The starting design is an antibody Fv modelled against a mostly helical face of a putative quinol monooxygenase from Micrococcales.

Target: MYSVWVTLQVIAERETHFREAIAANAAASITDEPGCLSFDVIELDPEKLVFAFYERYASPEAFHEAHRQTPHYCEWRKAVETDVVPGSQVVTTGNLWLQK

Starting Fv: VH: EVQLQQSGAELVRPGASVKLSCKASGYTFTRYLLHWVKQTPVHGLEWIGAIAGKSGKTVYNQKFKGKATLTADISSTTAYMELRSLTSEDSAVYFCISLDLESGKYYWGQGTTLTVSS VL: DIVMTQSPSSLAVSAGEKVTLSCKSSQSLLELFNEPPSLAWYQQKPGLSPTLLIYWTSKRASGVPDRFTGSGSGTDFTLTITSVQAEDLAVYYCKQSDLPQTFGGGTKLEIK

Modelled complex:
């Protein structure tokens, strides 16, 4: 199990487009990627439009070599360029050590 | 275990179109992303684009938009690339490559040689 | 698009020698914290399809001999072959995996 934690801040006038874009990416990731086990989108600060994504993959390769090559990820990266405050996206990864 | 069989060599005239095929065998086609790569002596390896076996969604290298069209047929487990308005610059070896979306592993076809000659 | 530049374009060495191949990207490949760049090396022997040697900058693909070592970060990457064998005659390509994927121009390795 490989966990991916993303935080970012959304540009205010782009919020609607951002929500549509991440919803599409999350749905396609679950539907089309056998290696994507979960994809949760979390509002950390609704006033400042700070979001987190909690994603789980079967392996590091399922994220780095598979997920990042998909057409839906490509569309998501385009949305990041227009909807996300430049420099605000932080990605943190780790291997699952304990699950209850 | 994964096998990709590409169509045979093609000799075509400038201005024509050609449709190259890549047959996947013995597995679930819908879990793969199918890439296409062009190889020439001058430019080396160039990524053309990819098609998702399940959704049929595509992504293209902008350089090849308008030149290449990717399609897939789930029932025959075959991916296709059509190249239009052929010129001598389209003469190349074309590889199809499957990416297993679970494992992240790539599997390369044997390549198809296309010669565009007047 | 990220441009990948390989050097040298060709070289010839004697069997048993150490070689180092260079691959430079036009921009940093460090996209994710604590992750190796998604930089791969491929070997293409004459008349054959490319085969994967190294991915994630330094991880050897299954069945690749220990003499093949990848390293680097940022914009500068290397493939090292510590004791070149006759069967290593090939063109070697680096590739970065962000879309559009881009390859280096290749390095042709010949054995004297």
């Amino acid at each position: 199990m490989y966990s991916v934690w993303v935080t970012l801040q959304v540009i205010a006038e782009r919020e609607t487009h951002f929500r549509e874009a991440i919803a599409a990416n999350a749905a396609a990731s679950i539907t089309d990627e056998p290696g994507c086990l979960s994809f949760d989108v979390i509002e950390l600060d609704p006033e400042k439009l700070v979001f987190a994504f909690y994603e789980r993959y079967a392996s590091p390769e399922a994220f780095h070599e598979a997920h990042r090559q998909t057409p839906h990820y490509c569309e998501w990266r385009k949305a990041v360029e227009t909807d996300v405050v430049p420099g605000s996206q932080v990605v943190t990864t780790g291997n699952l050590w304990l699950q209850k | 275990e994964v096998q990709l069989q590409q169509s045979g060599a093609e000799l075509v005239r400038p201005g024509a179109s050609v449709k190259l095929s890549c047959k996947a065998s013995g597995y679930t086609f819908t879990r793969y992303l199918l890439h296409w790569v062009k190889q020439t002596p001058v430019h080396g390896l160039e990524w053309i684009g990819a098609i998702a076996g399940k959704s049929g969604k595509t992504v293209y290298n902008q350089k090849f938009k308008g030149k290449a069209t990717l399609t897939a047929d789930i029932s025959s487990t075959t991916a296709y690339m059509e190249l239009r308005s052929l010129t001598s610059e389209d003469s190349a070896v074309y590889f199809c490559i499957s990416l297993d979306l679970e494992s992240g592993k790539y599997y390369w076809g044997q390549g198809t040689t296309l010669t565009v000659s007047s | 698009d990220i441009v990948m530049t390989q050097s040298p374009s060709s070289l010839a060495v004697s069997a048993g020698e150490k070689v180092t191949l260079s691959c430079k990207s036009s921009q940093s490949l460090l996209e994710l914290f604590n992750e190796p760049p998604s930089l791969a090396w491929y070997q293409q022997k004459p008349g054959l399809s490319p085969t994967l040697l190294i991915y994630w900058t330094s991880k050897r693909a299954s069945g690749v001999p220990d003499r093949f070592t990848g390293s680097g970060s940022g914009t500068d990457f290397t493939l090292t072959i510590t004791s070149v064998q006759a069967e290593d005659l090939a063109v070697y390509y680096c590739k970065q995996s962000d879309l559009p994927q881009t390859f280096g121009g290749g390095t042709k390795l010949e054995i004297k």

Every structure and binding verdict here comes from computation, not measurement. Binder residues carry HC (heavy chain) or LC (light chain), and unprefixed residues are the target's. Numbering is sequential along each chain.

The HC covers P34 and P71, the LC covers E61, H64 and R68, and both meet at E65 and Q69.

The first mutant combines HC S55H/G104R with LC Q101K. HC S55 grazes D32, HC G104 skims E61, E65 and A66, and LC Q101 hydrogen-bonds to Q69. In silico, affinity declines sharply relative to the start, which remains the incumbent, or best design so far. No reliable pose emerges, so crowding by the arginine is only a guess.

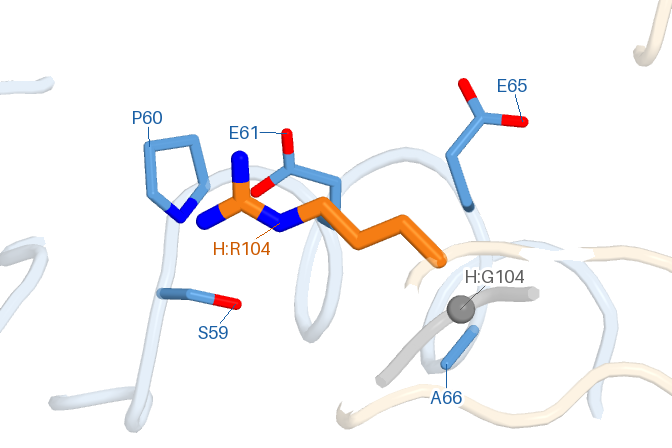
HC G104R overlaid on the starting pose near E61, E65 and A66, with the old residue gray, the new orange and the target blue. Only one of the repeated predictions is pictured each time, with dashes for its possible hydrogen bonds; a bond that most other predictions lack is treated as absent in the text.

Next comes HC D100L with LC E35H/W56Q/Q101S. HC D100 brushes A66, LC E35 contacts H64 and T93, LC W56 lies against P60, E61 and H64 while bonding to E65, and LC Q101 bonds to Q69. Here's the deal: predicted binding is worse. All three LC positions lose their hydrogen bonds, and LC Q56 rests only on E65. Losing those bonds and the broad indole surface probably contributes.

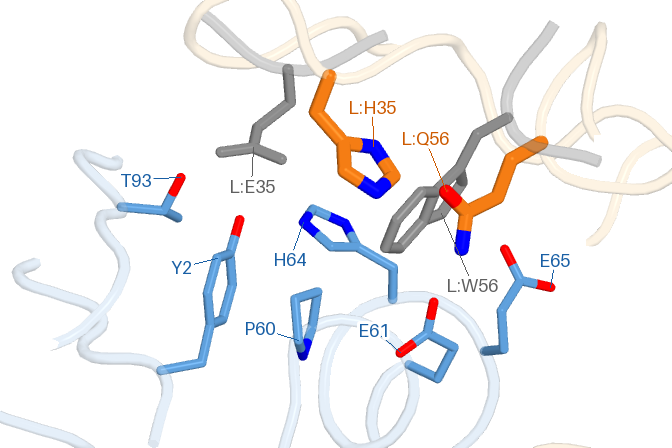
LC W56Q/E35H with P60, E61, H64, E65 and T93.

HC K57E/L99F/L101F comes with LC S38G. HC K57 touches P71, HC L99 meets E65 and Q69, HC L101 meets P34 and A66, and LC S38 hydrogen-bonds to E65. The modelled mutant behaves as a severely compromised binder. It has no trustworthy pose, though the rigid rings may be too bulky for the leucine sites.

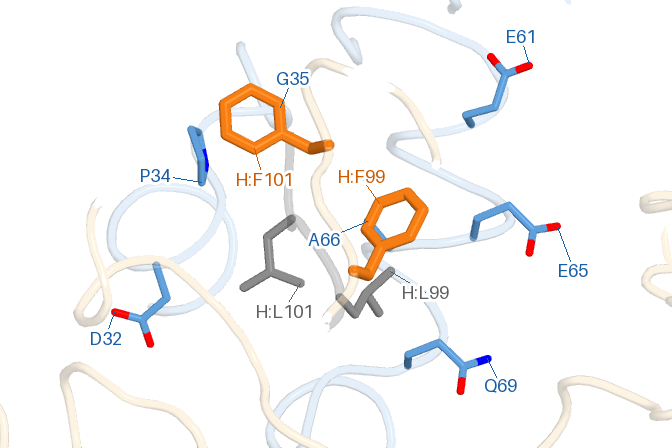
HC L99F/L101F overlaid on the incumbent's pose near P34, E65, A66 and Q69.

LC S97D replaces a CDR-L3 serine that makes a backbone hydrogen bond to Q69. Under this replacement, computed affinity moves steeply downward. The aspartate lands near E65, and neighboring contacts disappear, including the salt bridge from LC D98 to R68. Repulsion between the carboxylates is the likely cause.

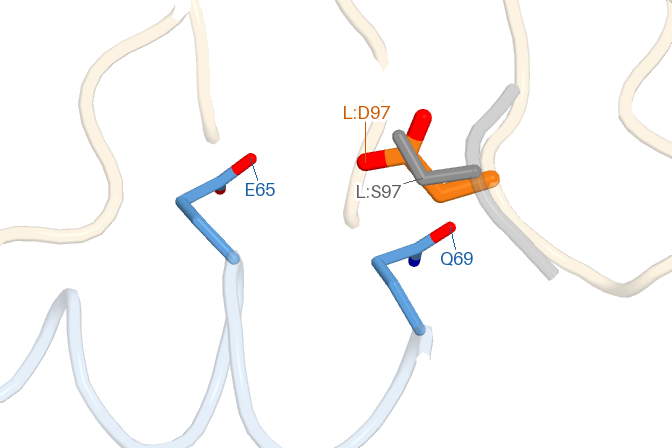
LC S97D beside E65 and Q69.

LC K59S swaps the CDR-L2 lysine that pairs with E61. With it present, the binder's grip is expected to stay about the same. Serine makes no lasting contact, so the bridge seems dispensable, perhaps because water competes for both charges.

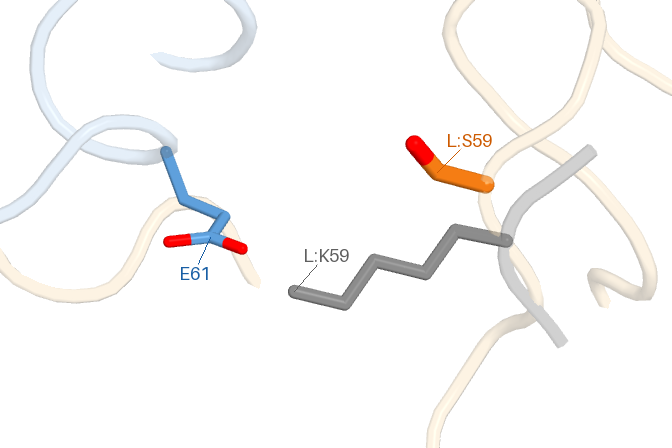
LC K59S beside E61.

HC A52L changes a CDR-H2 alanine that has no consistent target partner. In silico, affinity improves, and this mutant becomes the incumbent. Leucine reaches D32 and P71, probably filling space that a methyl group leaves empty.

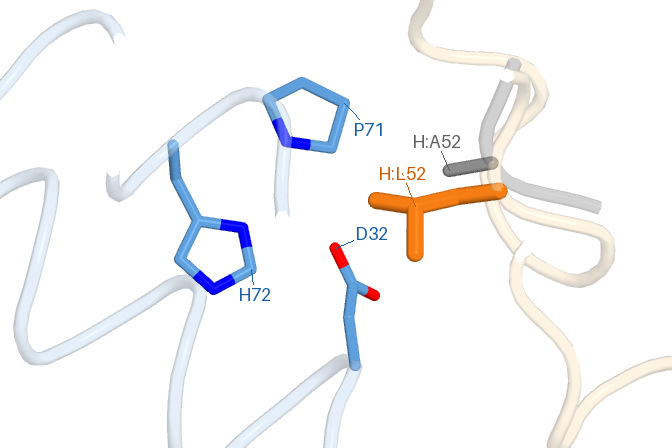
HC A52L with D32, P71 and H72.

HC E102R/Y106R and LC E35I/S97N go onto that design. Beforehand, HC E102 rests on P34 and G35, HC Y106 grazes E65 and Q69, LC E35 bonds to Y2 and T93, and LC S97 bonds to Q69. The upshot is better predicted binding, so all four carry forward. HC R102 bonds to the P34 backbone and contacts G35 and A58, LC I35 leans on H64, and LC N97 keeps the backbone bond. Added positive charge may suit this acidic surface, but no single replacement can claim the gain.

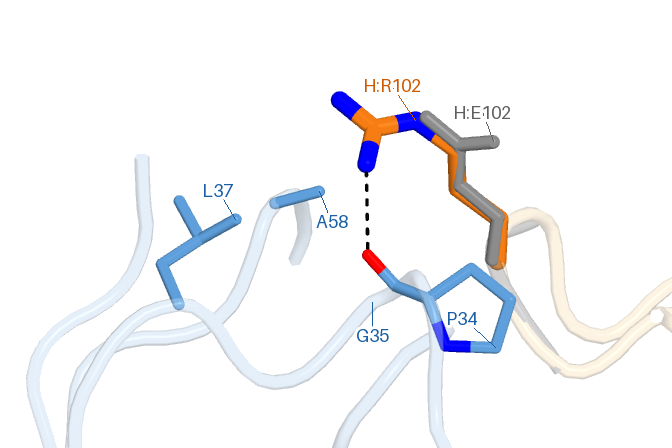
HC E102R with P34, G35 and A58.

HC S55G/L101N plus LC N97I alters residues that respectively brush D32, rest on P34 and bond to Q69. In the model, this mutant behaves as a weaker binder. HC N101 still meets P34, while LC I97 presses against E65, R68 and Q69. Covering polar groups with isoleucine, or offering proline a polar partner, could explain the loss.

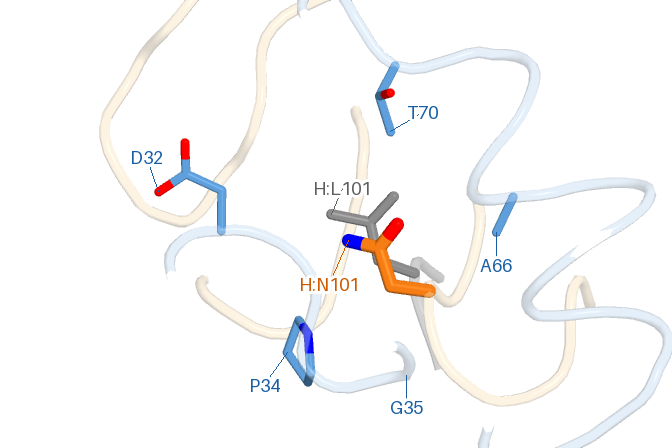
HC L101N with D32, P34 and A66.

HC K57E now appears alone, at a lysine lying against P71. Computed affinity hardly moves, and the incumbent stays. Glutamate keeps the contact, so charge seems unimportant here. That casts suspicion on its earlier companions, HC L99F/L101F and LC S38G, although the background differs.

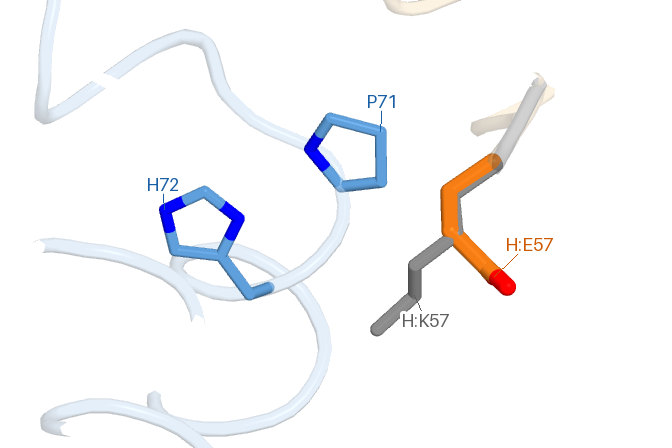
HC K57E beside P71 and H72.

Another mutant joins HC L52R/R102D/R106H with LC I35H. HC L52 contacts D32 and P71, HC R102 engages P34, G35 and A58, HC R106 skims E65 and Q69, and LC I35 touches H64. With these replacements, the hold is predicted to loosen greatly. HC R52 bonds to the D32 backbone but leaves P71, and HC D102 retains only its packing against P34. Lost leucine packing and an extra acid facing an acidic target are both plausible culprits.

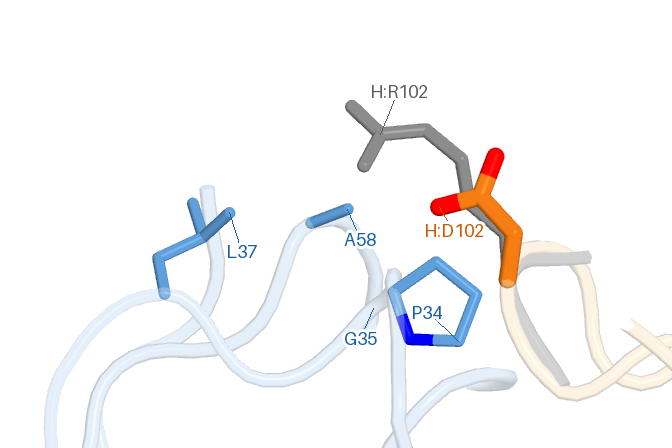
HC R102D with P34, G35 and A58.

HC R31N/Y32F/R106Y with LC I35E includes two reversions. HC R31 grazes P34, HC Y32 has no regular partner, HC R106 skims E65 and Q69, and LC I35 touches H64. In silico, affinity is on par with the incumbent, which is kept. HC N31 settles on P34, and LC E35 bonds to Y2 while still touching H64. This hints, without proving it, that the earlier gain owes more to HC E102R or LC S97N.

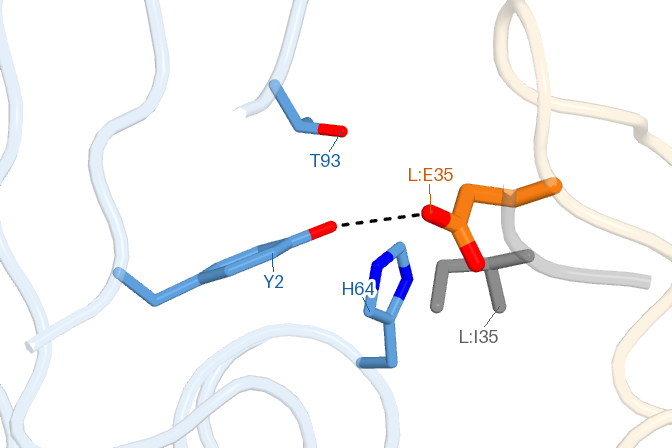
LC I35E with Y2, H64 and T93.

HC R102K replaces the arginine that bonds to the P34 backbone and touches G35 and A58. Here's the verdict: predicted binding is about the same, so arginine stays. Lysine reaches the same residues without the hydrogen bond, suggesting that a long, positive side chain is enough.

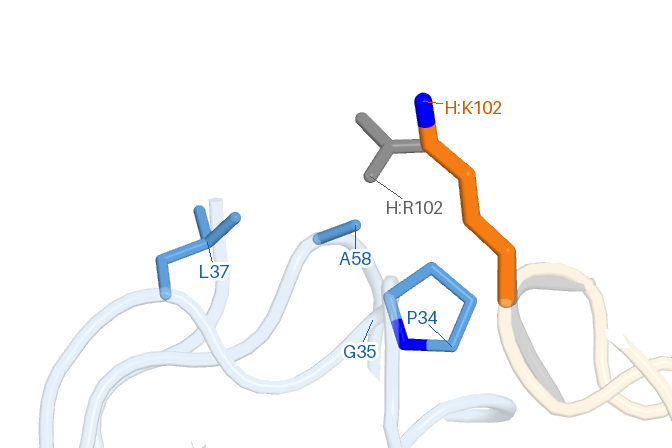
HC R102K with P34, G35 and A58.

LC L30S changes a CDR-L1 leucine that only brushes R68. The modelled mutant behaves as the incumbent's equal and is not adopted. Serine has no persistent contact, and there is presumably little to lose.

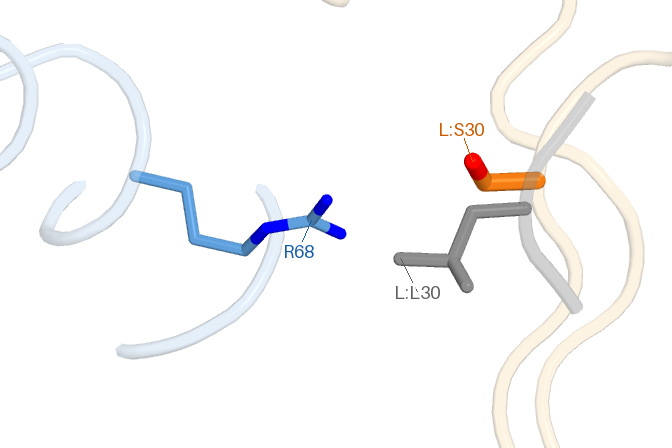
LC L30S beside R68.

LC L32T replaces a leucine resting on H64 and V91. Under it, expected affinity stays level, leaving the incumbent unchanged. Threonine keeps H64 and hydrogen-bonds to T93, which may offset losing V91.

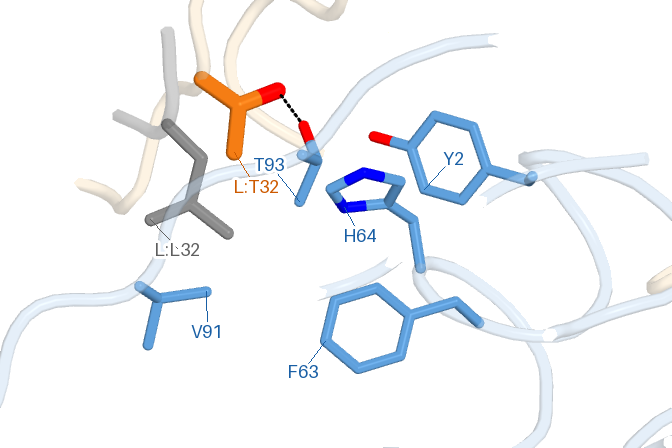
LC L32T with H64, V91 and T93.

HC R31D arrives with LC E31D/S38R. HC R31 grazes P34, LC E31 lacks a stable partner, and LC S38 now only skims H64 and E65. With all three present, the hold is predicted to tighten, giving a new incumbent. HC D31 rests on P34, LC D31 forms a salt bridge with R68, and the unchanged LC F33 gains F63, H64 and R68. LC R38 also lies against R68 despite their like charges. A better-seated CDR-L1 may outweigh both that repulsion and the contacts HC R102 loses, but the replacements are not tested separately.

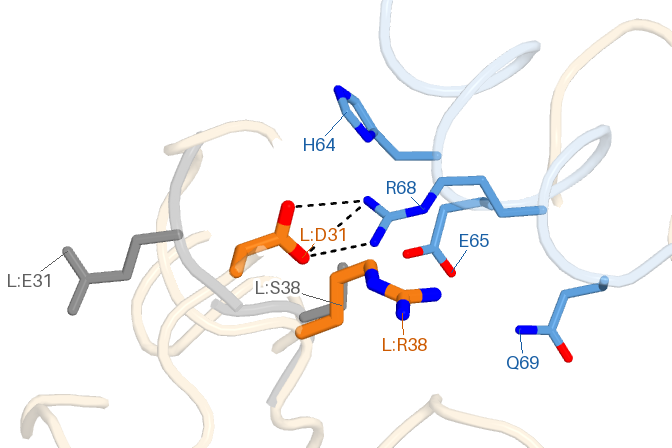
LC E31D/S38R with H64, E65, R68 and Q69.

HC K54T/L99K/L101I is paired with LC Y55T. HC K54 bonds to the T31 backbone, HC L99 contacts E65 and Q69, HC L101 contacts P34 and A66, and framework residue LC Y55 both touches and bonds to E61. In silico, affinity declines relative to the incumbent. HC K99 gains a salt bridge with E65, HC T54 bonds to the D32 backbone, HC I101 shifts to S59 and A62, and LC T55 loses E61. The new bridge probably cannot repay the lost packing and the cost of stripping water from lysine.

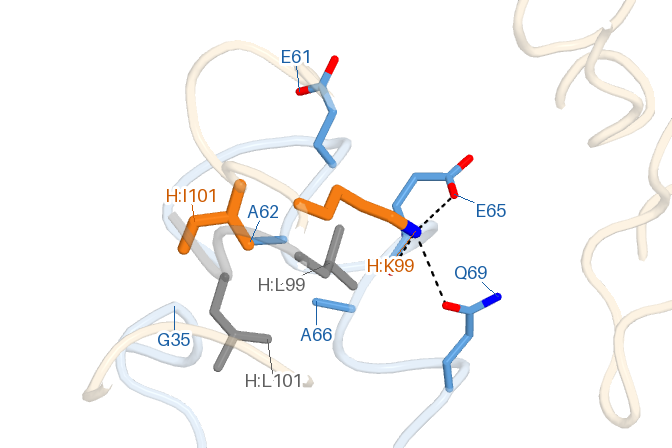
HC L99K/L101I near A62, E65 and Q69, with the incumbent overlaid on the mutant's pose.

The best design overall carries HC R31D/A52L/E102R/Y106R and LC E31D/E35I/S38R/S97N. It has a confidently modelled interface and is predicted to bind far better than the start.

Final Fv: VH: EVQLQQSGAELVRPGASVKLSCKASGYTFTDYLLHWVKQTPVHGLEWIGAILGKSGKTVYNQKFKGKATLTADISSTTAYMELRSLTSEDSAVYFCISLDLRSGKRYWGQGTTLTVSS VL: DIVMTQSPSSLAVSAGEKVTLSCKSSQSLLDLFNIPPRLAWYQQKPGLSPTLLIYWTSKRASGVPDRFTGSGSGTDFTLTITSVQAEDLAVYYCKQNDLPQTFGGGTKLEIK

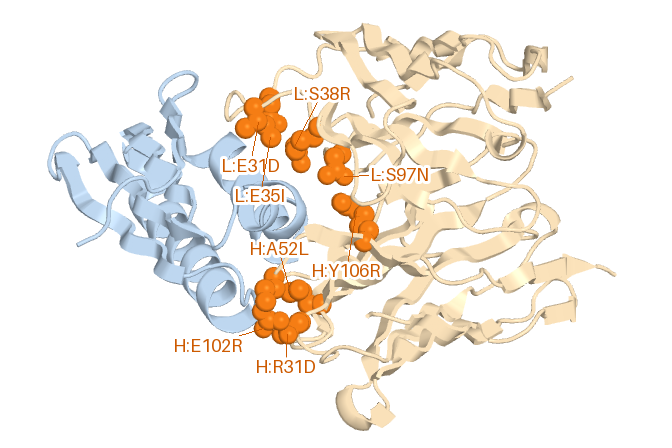
The final complex, with the target pale blue, the binder pale orange and changed side chains as orange spheres.

For this target, the predictions favor leucine at HC 52 against D32 and P71, the only gain traced to a single replacement. On evidence from combined mutants, they also favor leucines at HC 99 and HC 101, arginine or lysine at HC 102 beside P34, and aromatic LC Y55 and LC W56 around E61. Around R68 and Q69, the preferred arrangement has LC D31 together with LC R38, the LC F33 ring against the helix, and the neutral, polar LC N97 and LC Q101.

HC 57, LC 30, LC 32 and LC 59 each tolerate the replacement tried. The clearest thing to avoid is an acid at LC 97, next to E65. More tentatively, the predictions disfavor extra bulk at HC 99, HC 101 or HC 104, and trading the central HC leucines for polar or charged side chains.